# Designing a minibinder for a Rhizobium Arc-like protein

The target was an Arc-like DNA binding domain-containing protein from Rhizobium.

Target sequence: MTDQSPSRSLDKIIIRLPDGLKERIRRVAEKNDRSVNAELLVLLEKTYPSETIIDEYVRDIADLVKSYPDDQQKELWRSIVDRIKSFSQETS

Starting binder: GKKKFSKALKAFLEFLIKIFERFVKLMKKNPDKKYSKEKKKKFKELINKLAEVVEEIEDSDDDEDNEKKLLEVKNLLIELYKIIQNQ

Predicted complex (target, then binder):
């Protein structure tokens, strides 16, 4: 009897959910027009971002700023700078 | 329009807030005060550098140079994320 190599499959984990949580996740997923699995993946990718996801964060904001008129772009970048600086103040 | 910028900004800042909150938790859990002091210094240096690089983008009209600065922003975020992963 020949043993076949495992076919390509995604990694998985199995979690047990306390009462009511599955239903709450399902309702949120429906509001977001996606499956429960997709809803959980969004949360997991936010919590444990790859370098690709971090690159997407940077490029998304840069691309969006570029879509605005030139006279507004400086104001948008300044608001980002101000928010970043607030984290530095919190460390002292 | 402006609501899409608010969404992208929110995602970016939520990531920074998450990094900051995780960093605070890690510093509370590590009893070695020399280690904590070094990590706090590095973290603050990276945050300050990040703010400086974004200010340079704000002040510049040079698209090619700004692409290099965006790459630097990405690298700084990766460094910050590595600090909170590397205990």
């Amino acid at each position: 009897m020949t043993d076949q190599s495992p076919s390509r499959s995604l990694d998985k984990i199995i979690i047990r959910l306390p009462d009511g949580l599955k239903e709450r996740i399902r309702r949120v997923a429906e509001k977001n027009d996606r499956s429960v699995n997709a809803e959980l993946l969004v949360l997991l990718e936010k919590t444990y971002p790859s370098e690709t996801i971090i690159d997407e964060y940077v490029r998304d904001i840069a691309d969006l700023v570029k879509s605005y008129p030139d006279d507004q772009q400086k104001e948008l970048w300044r608001s980002i700078v101000d928010r970043i600086k607030s984290f530095s103040q919190e460390t002292s | 329009g402006k609501k899409k910028f608010s969404k992208a900004l929110k995602a970016f800042l939520e990531f920074l807030i998450k990094i900051f909150e995780r960093f605070v938790k890690l510093m509370k859990k590590n009893p070695d005060k020399k280690y904590s002091k070094e990590k706090k210094k590095k973290f603050k240096e990276l945050i300050n550098k990040l703010a400086e690089v974004v200010e340079e983008i704000e002040d510049s009209d040079d698209d090619e140079d700004n692409e290099k600065k965006l790459l630097e922003v990405k690298n700084l975020l990766i460094e910050l994320y590595k600090i909170i992963q590397n205990q």

Every structure here was computed, and every verdict on binding came from calculation rather than measurement.

## The binder's first and second helices

The first trial paired L16W, in the binder's first helix, with E58R, in its second, and computed binding went down. Neither this variant nor the starting design settled convincingly on the target, so there were no contacts to explain the decline.

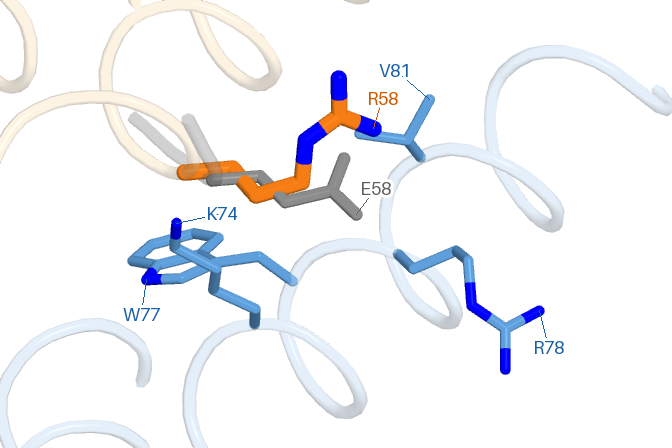
The E58R swap near target K74, W77, R78 and V81, with the old side chain gray, the new one orange and target residues blue. Dashes in these pictures mark polar contacts in a single prediction; a bond that most other predictions lack is treated as absent in the text.

L13T and A51P, in the same two helices, were disfavored by the calculation. Proline tends to disrupt helices and threonine suits them less than leucine, but with the placement still uncertain, that explanation was only a guess.

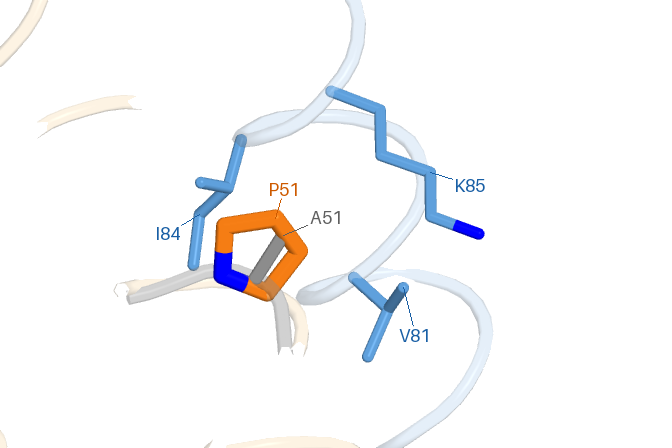
A51P with target V81, I84 and K85.

With L50Y and V54T, predicted affinity decreased. Both swaps put hydroxyl groups at hydrophobic positions of the second helix. Again no reliable complex emerged, and the starting design remained the baseline.

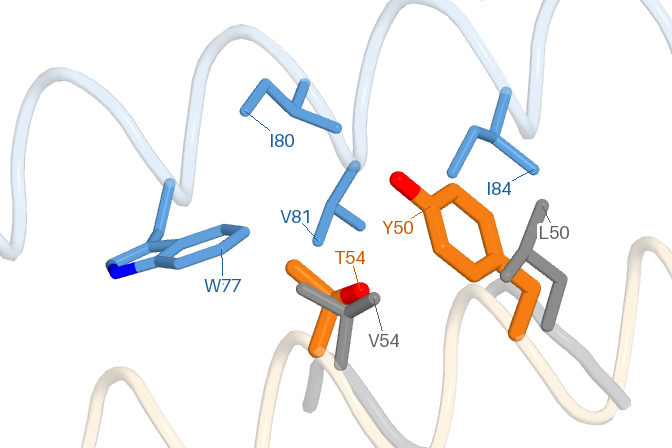
V54T and L50Y beside target W77, I80, V81 and I84.

Next came K3V, K18N and E58A, and computed binding went up. The binder now took a definite position, with A58 against target W77. Its N18, in the first helix, grazed target K46, while V3, in the opening loop, had no lasting partner. A small, uncharged side chain may have suited the tryptophan ring better than glutamate or arginine, though no swap was tested alone. All three entered the baseline.

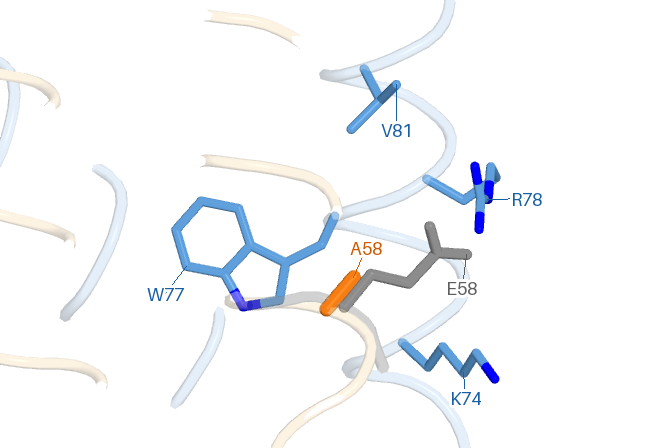
E58A among target K74, W77, R78 and V81.

The combination of L16D, A51V and E55Q decreased predicted affinity, and the docking became uncertain again. In the baseline, binder L16 had touched target F87, A51 had rested on target I84 and K85, and E55 had formed salt bridges with target R78 and K85. Putting a charge into a hydrophobic contact and removing one from an ion pair were both plausible costs.

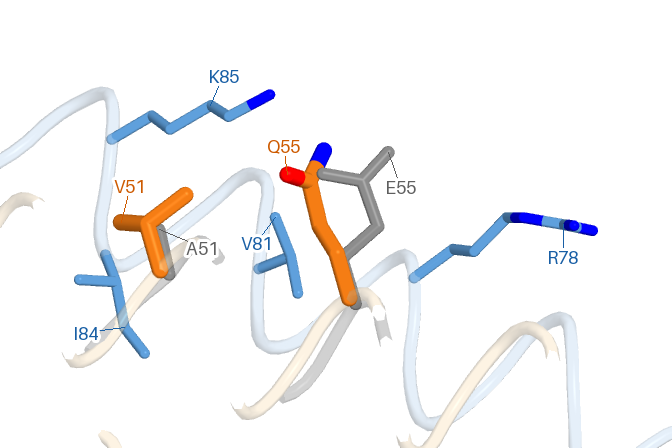
A51V and E55Q with target R78, V81, I84 and K85.

F23L, A51M and V54W sent computed binding sharply down, leaving no dependable arrangement. Binder F23, in the first helix, had met target T91, and V54 had fitted against target W77 and V81. Larger side chains at 51 and 54 may have crowded the second helix off that surface.

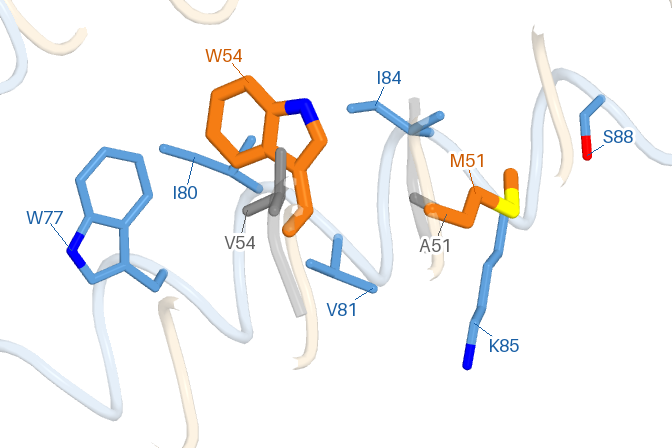
V54W and A51M facing target W77, I80, V81, I84, K85 and S88.

## The binder's second and third helices

Swapping in I47V and L77I left predicted affinity essentially unchanged. In the binder's second helix, the shorter V47 kept target I84 and S88 but lost F87. In the third, I77 touched target I54 as leucine had, although neighboring I78 no longer did. These conservative swaps seemed tolerated but were not adopted.

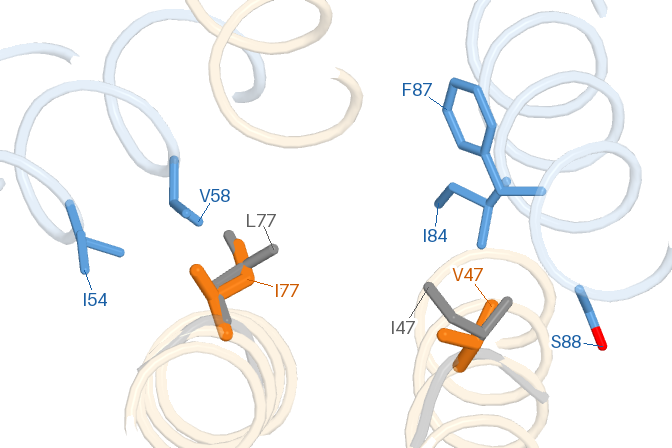
I47V and L77I with target I54, V58, I84, F87 and S88.

The calculation strongly disfavored K74I, Y81I and Q85I, all in the third helix, and could no longer place the binder reliably. Its K74 had lain against target D55, and Q85 against target Y48. Its Y81 had touched target P49 and hydrogen-bonded to the backbone of target T47. Isoleucines offered neither a charge to complement the aspartate nor a ring to cover the proline, which may have mattered.

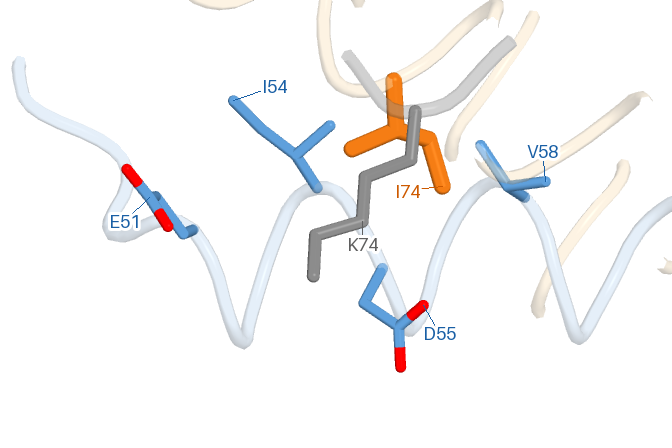
K74I, laid onto the earlier design's pose, with target E51, I54, D55 and V58.

## The face of the first helix

Predicted affinity increased with I17K and V24K. Binder K17 kept isoleucine's contact with target F87, and K24 reached target T91, where valine had lacked a steady partner. Nearby, binder F20 traded target E90 for S88, while F23 and I47 lost their contacts with target T91 and S88, respectively. Lysine can pack through its hydrocarbon stem while its charge stays in water, which may have suited this edge. Both swaps were carried forward.

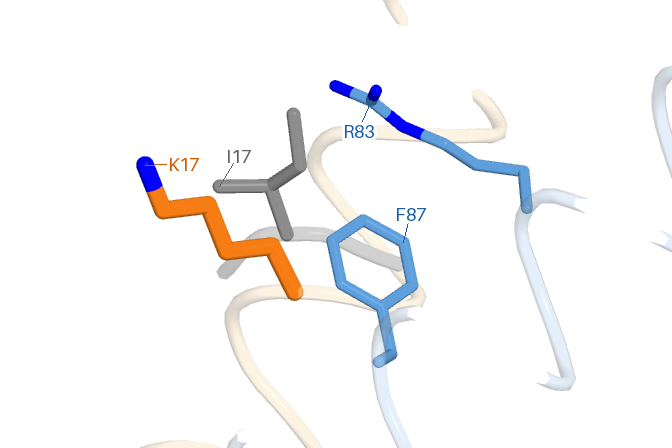
I17K next to target R83 and F87.

E14Q with L16I made no appreciable difference to computed binding. Binder position 14 lost a faint contact with target K46, I16 covered target I84 and F87 just as leucine had, and binder F12 picked up target I80. Either aliphatic side chain apparently served at 16, and the baseline stood.

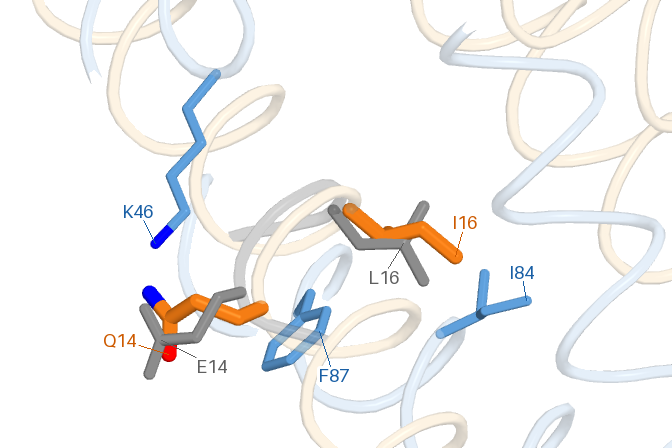
L16I and E14Q with target K46, I84 and F87.

For K7I, E14L and R22N, computed binding went down. Binder position 7 had no regular partner either way, and 14 again lost its light touch on target K46. The clearer loss was the hydrogen bond from binder R22 to the backbone of target T47, which asparagine was probably too short to make.

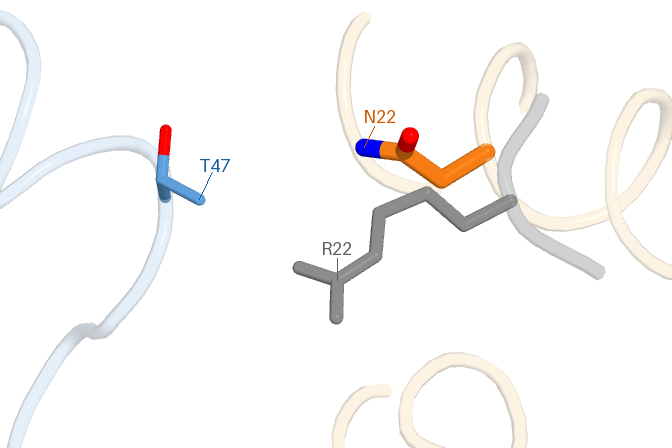
R22N opposite target T47.

L9F and F15L together were favored by the calculation. The ring of binder F9 kept target I61 and I80 and added L64. The smaller L15 held target Y57 but gave up P49 and I54. Meanwhile, binder F12 gained target V58 and I80, binder V54 also reached I80, and binder A51 left target K85. Redistributing the bulk perhaps seated the helix better on this hydrophobic patch, and the pair joined the baseline.

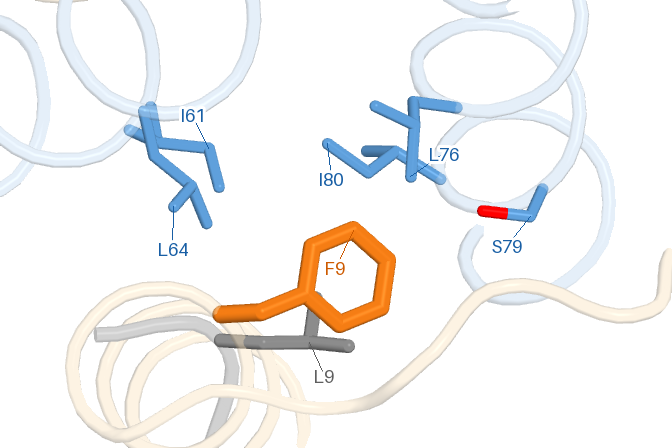
L9F among target I61, L64, L76, S79 and I80.

## The contacts of the first and third helices

I78V and Y81F increased predicted affinity. Binder V78 still met target E51 and I54, and F81 met target P49 and I54, as tyrosine had in this baseline. Tyrosine's earlier hydrogen bond was already absent, so its hydroxyl seemed dispensable. The visible gain was at binder K74, which now touched target I54 and formed a salt bridge with target E51, possibly because the trimmed side chains let the helix settle. Both swaps were kept.

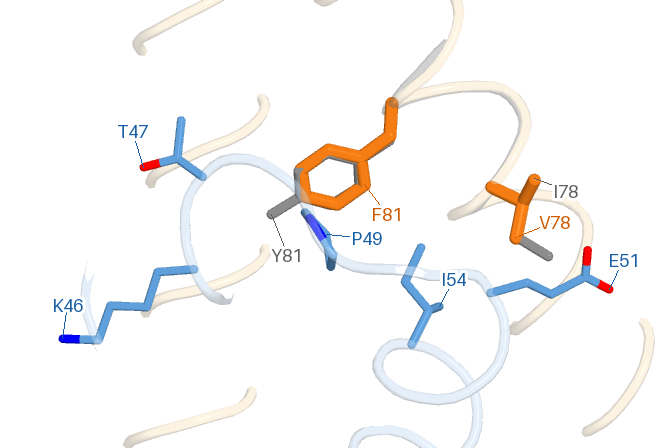
Y81F and I78V with target K46, T47, P49, E51 and I54.

Under A8Y, K17W and F20H, predicted affinity decreased steeply. Binder Y8 kept target L64 but lost D60, W17 stayed on target F87, and the more polar H20 kept F87 but lost target S88 and T91. Binder F9 gained contacts and E14 formed a salt bridge with target K46, but A11 and F12 lost packing and N18 lost a hydrogen bond to that lysine's backbone. The first helix seemed to have shifted unfavorably.

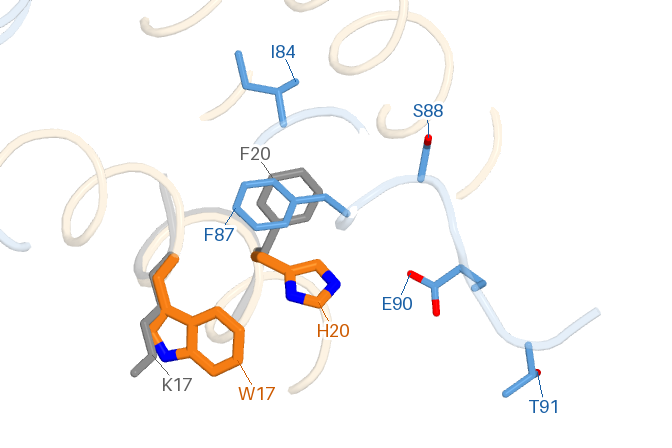
F20H and K17W beside target I84, F87, S88, E90 and T91.

The calculation disfavored L15P, V73I and K74R. Binder P15 still touched target Y57, and I73 still touched target V58. Binder R74 preserved the salt bridge to target E51 but lost target I54. The binder's N-terminal end found new partners, while its A8, A11 and F12 slipped off target L64, Y57 and V58, respectively, as might happen if proline distorted the first helix.

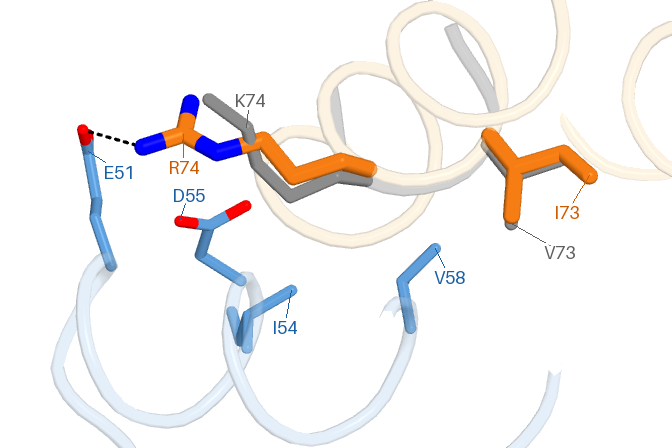
K74R and V73I with target E51, I54, D55 and V58.

Computed binding held about level with K4E and A8P, which were not retained. Binder position 4, in the loop, stayed free of steady contacts, and P8 met target D60 and L64 as alanine had, though binder R22 stopped packing against target T47. Proline is often tolerated in a helix's first turn, which may explain the indifference.

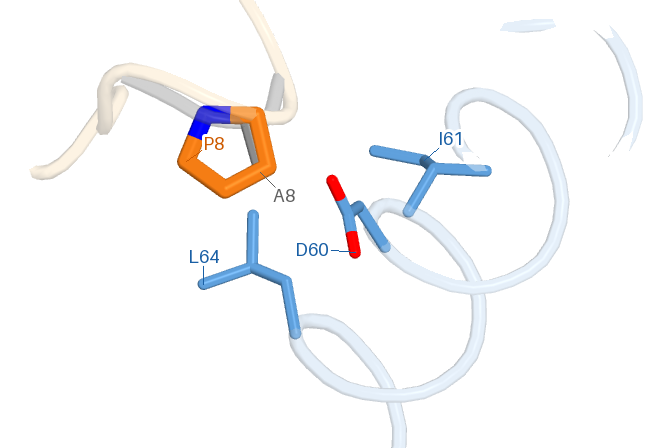
A8P near target D60, I61 and L64.

L15I and K74N drove computed binding far down. Binder I15 stayed on target Y57. Binder N74 hydrogen-bonded to target D55 but lost target I54 and the salt bridge to E51, and binder A8 and F12 came off target L64 and V58, respectively. A short, neutral side chain was probably a poor substitute for lysine, although isoleucine's branching could also have unsettled the first helix.

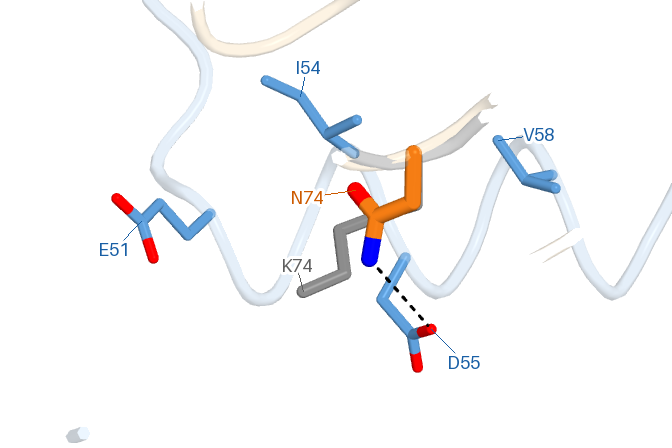
K74N facing target E51, I54, D55 and V58.

## The whole interface

The best design carried K3V, L9F, F15L, I17K, K18N, V24K, E58A, I78V and Y81F. It had a confidently modelled interface and far higher predicted affinity than the start.

Final binder: GKVKFSKAFKAFLELLKNIFERFKKLMKKNPDKKYSKEKKKKFKELINKLAEVVEEIADSDDDEDNEKKLLEVKNLLVELFKIIQNQ

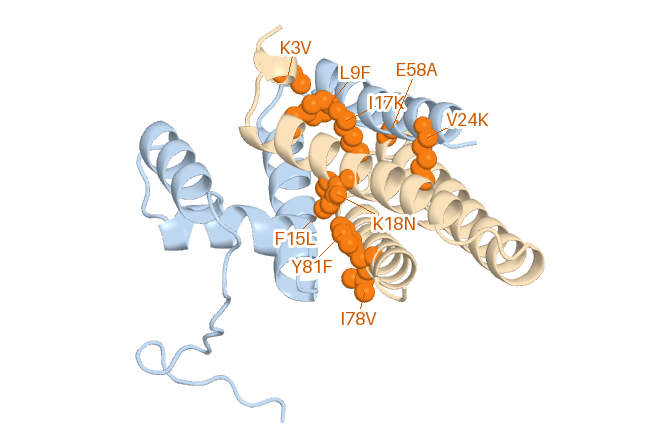
The final complex, with the target pale blue, the binder pale orange and side chains that differ from the start as orange spheres.

Since swaps always came in groups, the lessons for single positions were inferences. The predictions favored a hydrophobic first helix: binder F9, F12 and L15 over the patch spanning target Y57, V58, I61, L64 and I80, with leucine or isoleucine at 16 and phenylalanine at 20 against target F87. On the second helix they favored compact side chains, with alanine at 51 and binder V54 and A58 against target W77. On the third, binder L77, V78 and F81 covered target I54.

Around this core, the calculations preferred binder K74 paired with target E51, binder E55 paired with target R78, and binder N18 and R22 hydrogen-bonded to the backbone of target K46 and T47. They argued against combinations that replaced those charged residues, enlarged binder positions 51 and 54, made 16 or 20 more polar, or put proline in the middle of a helix.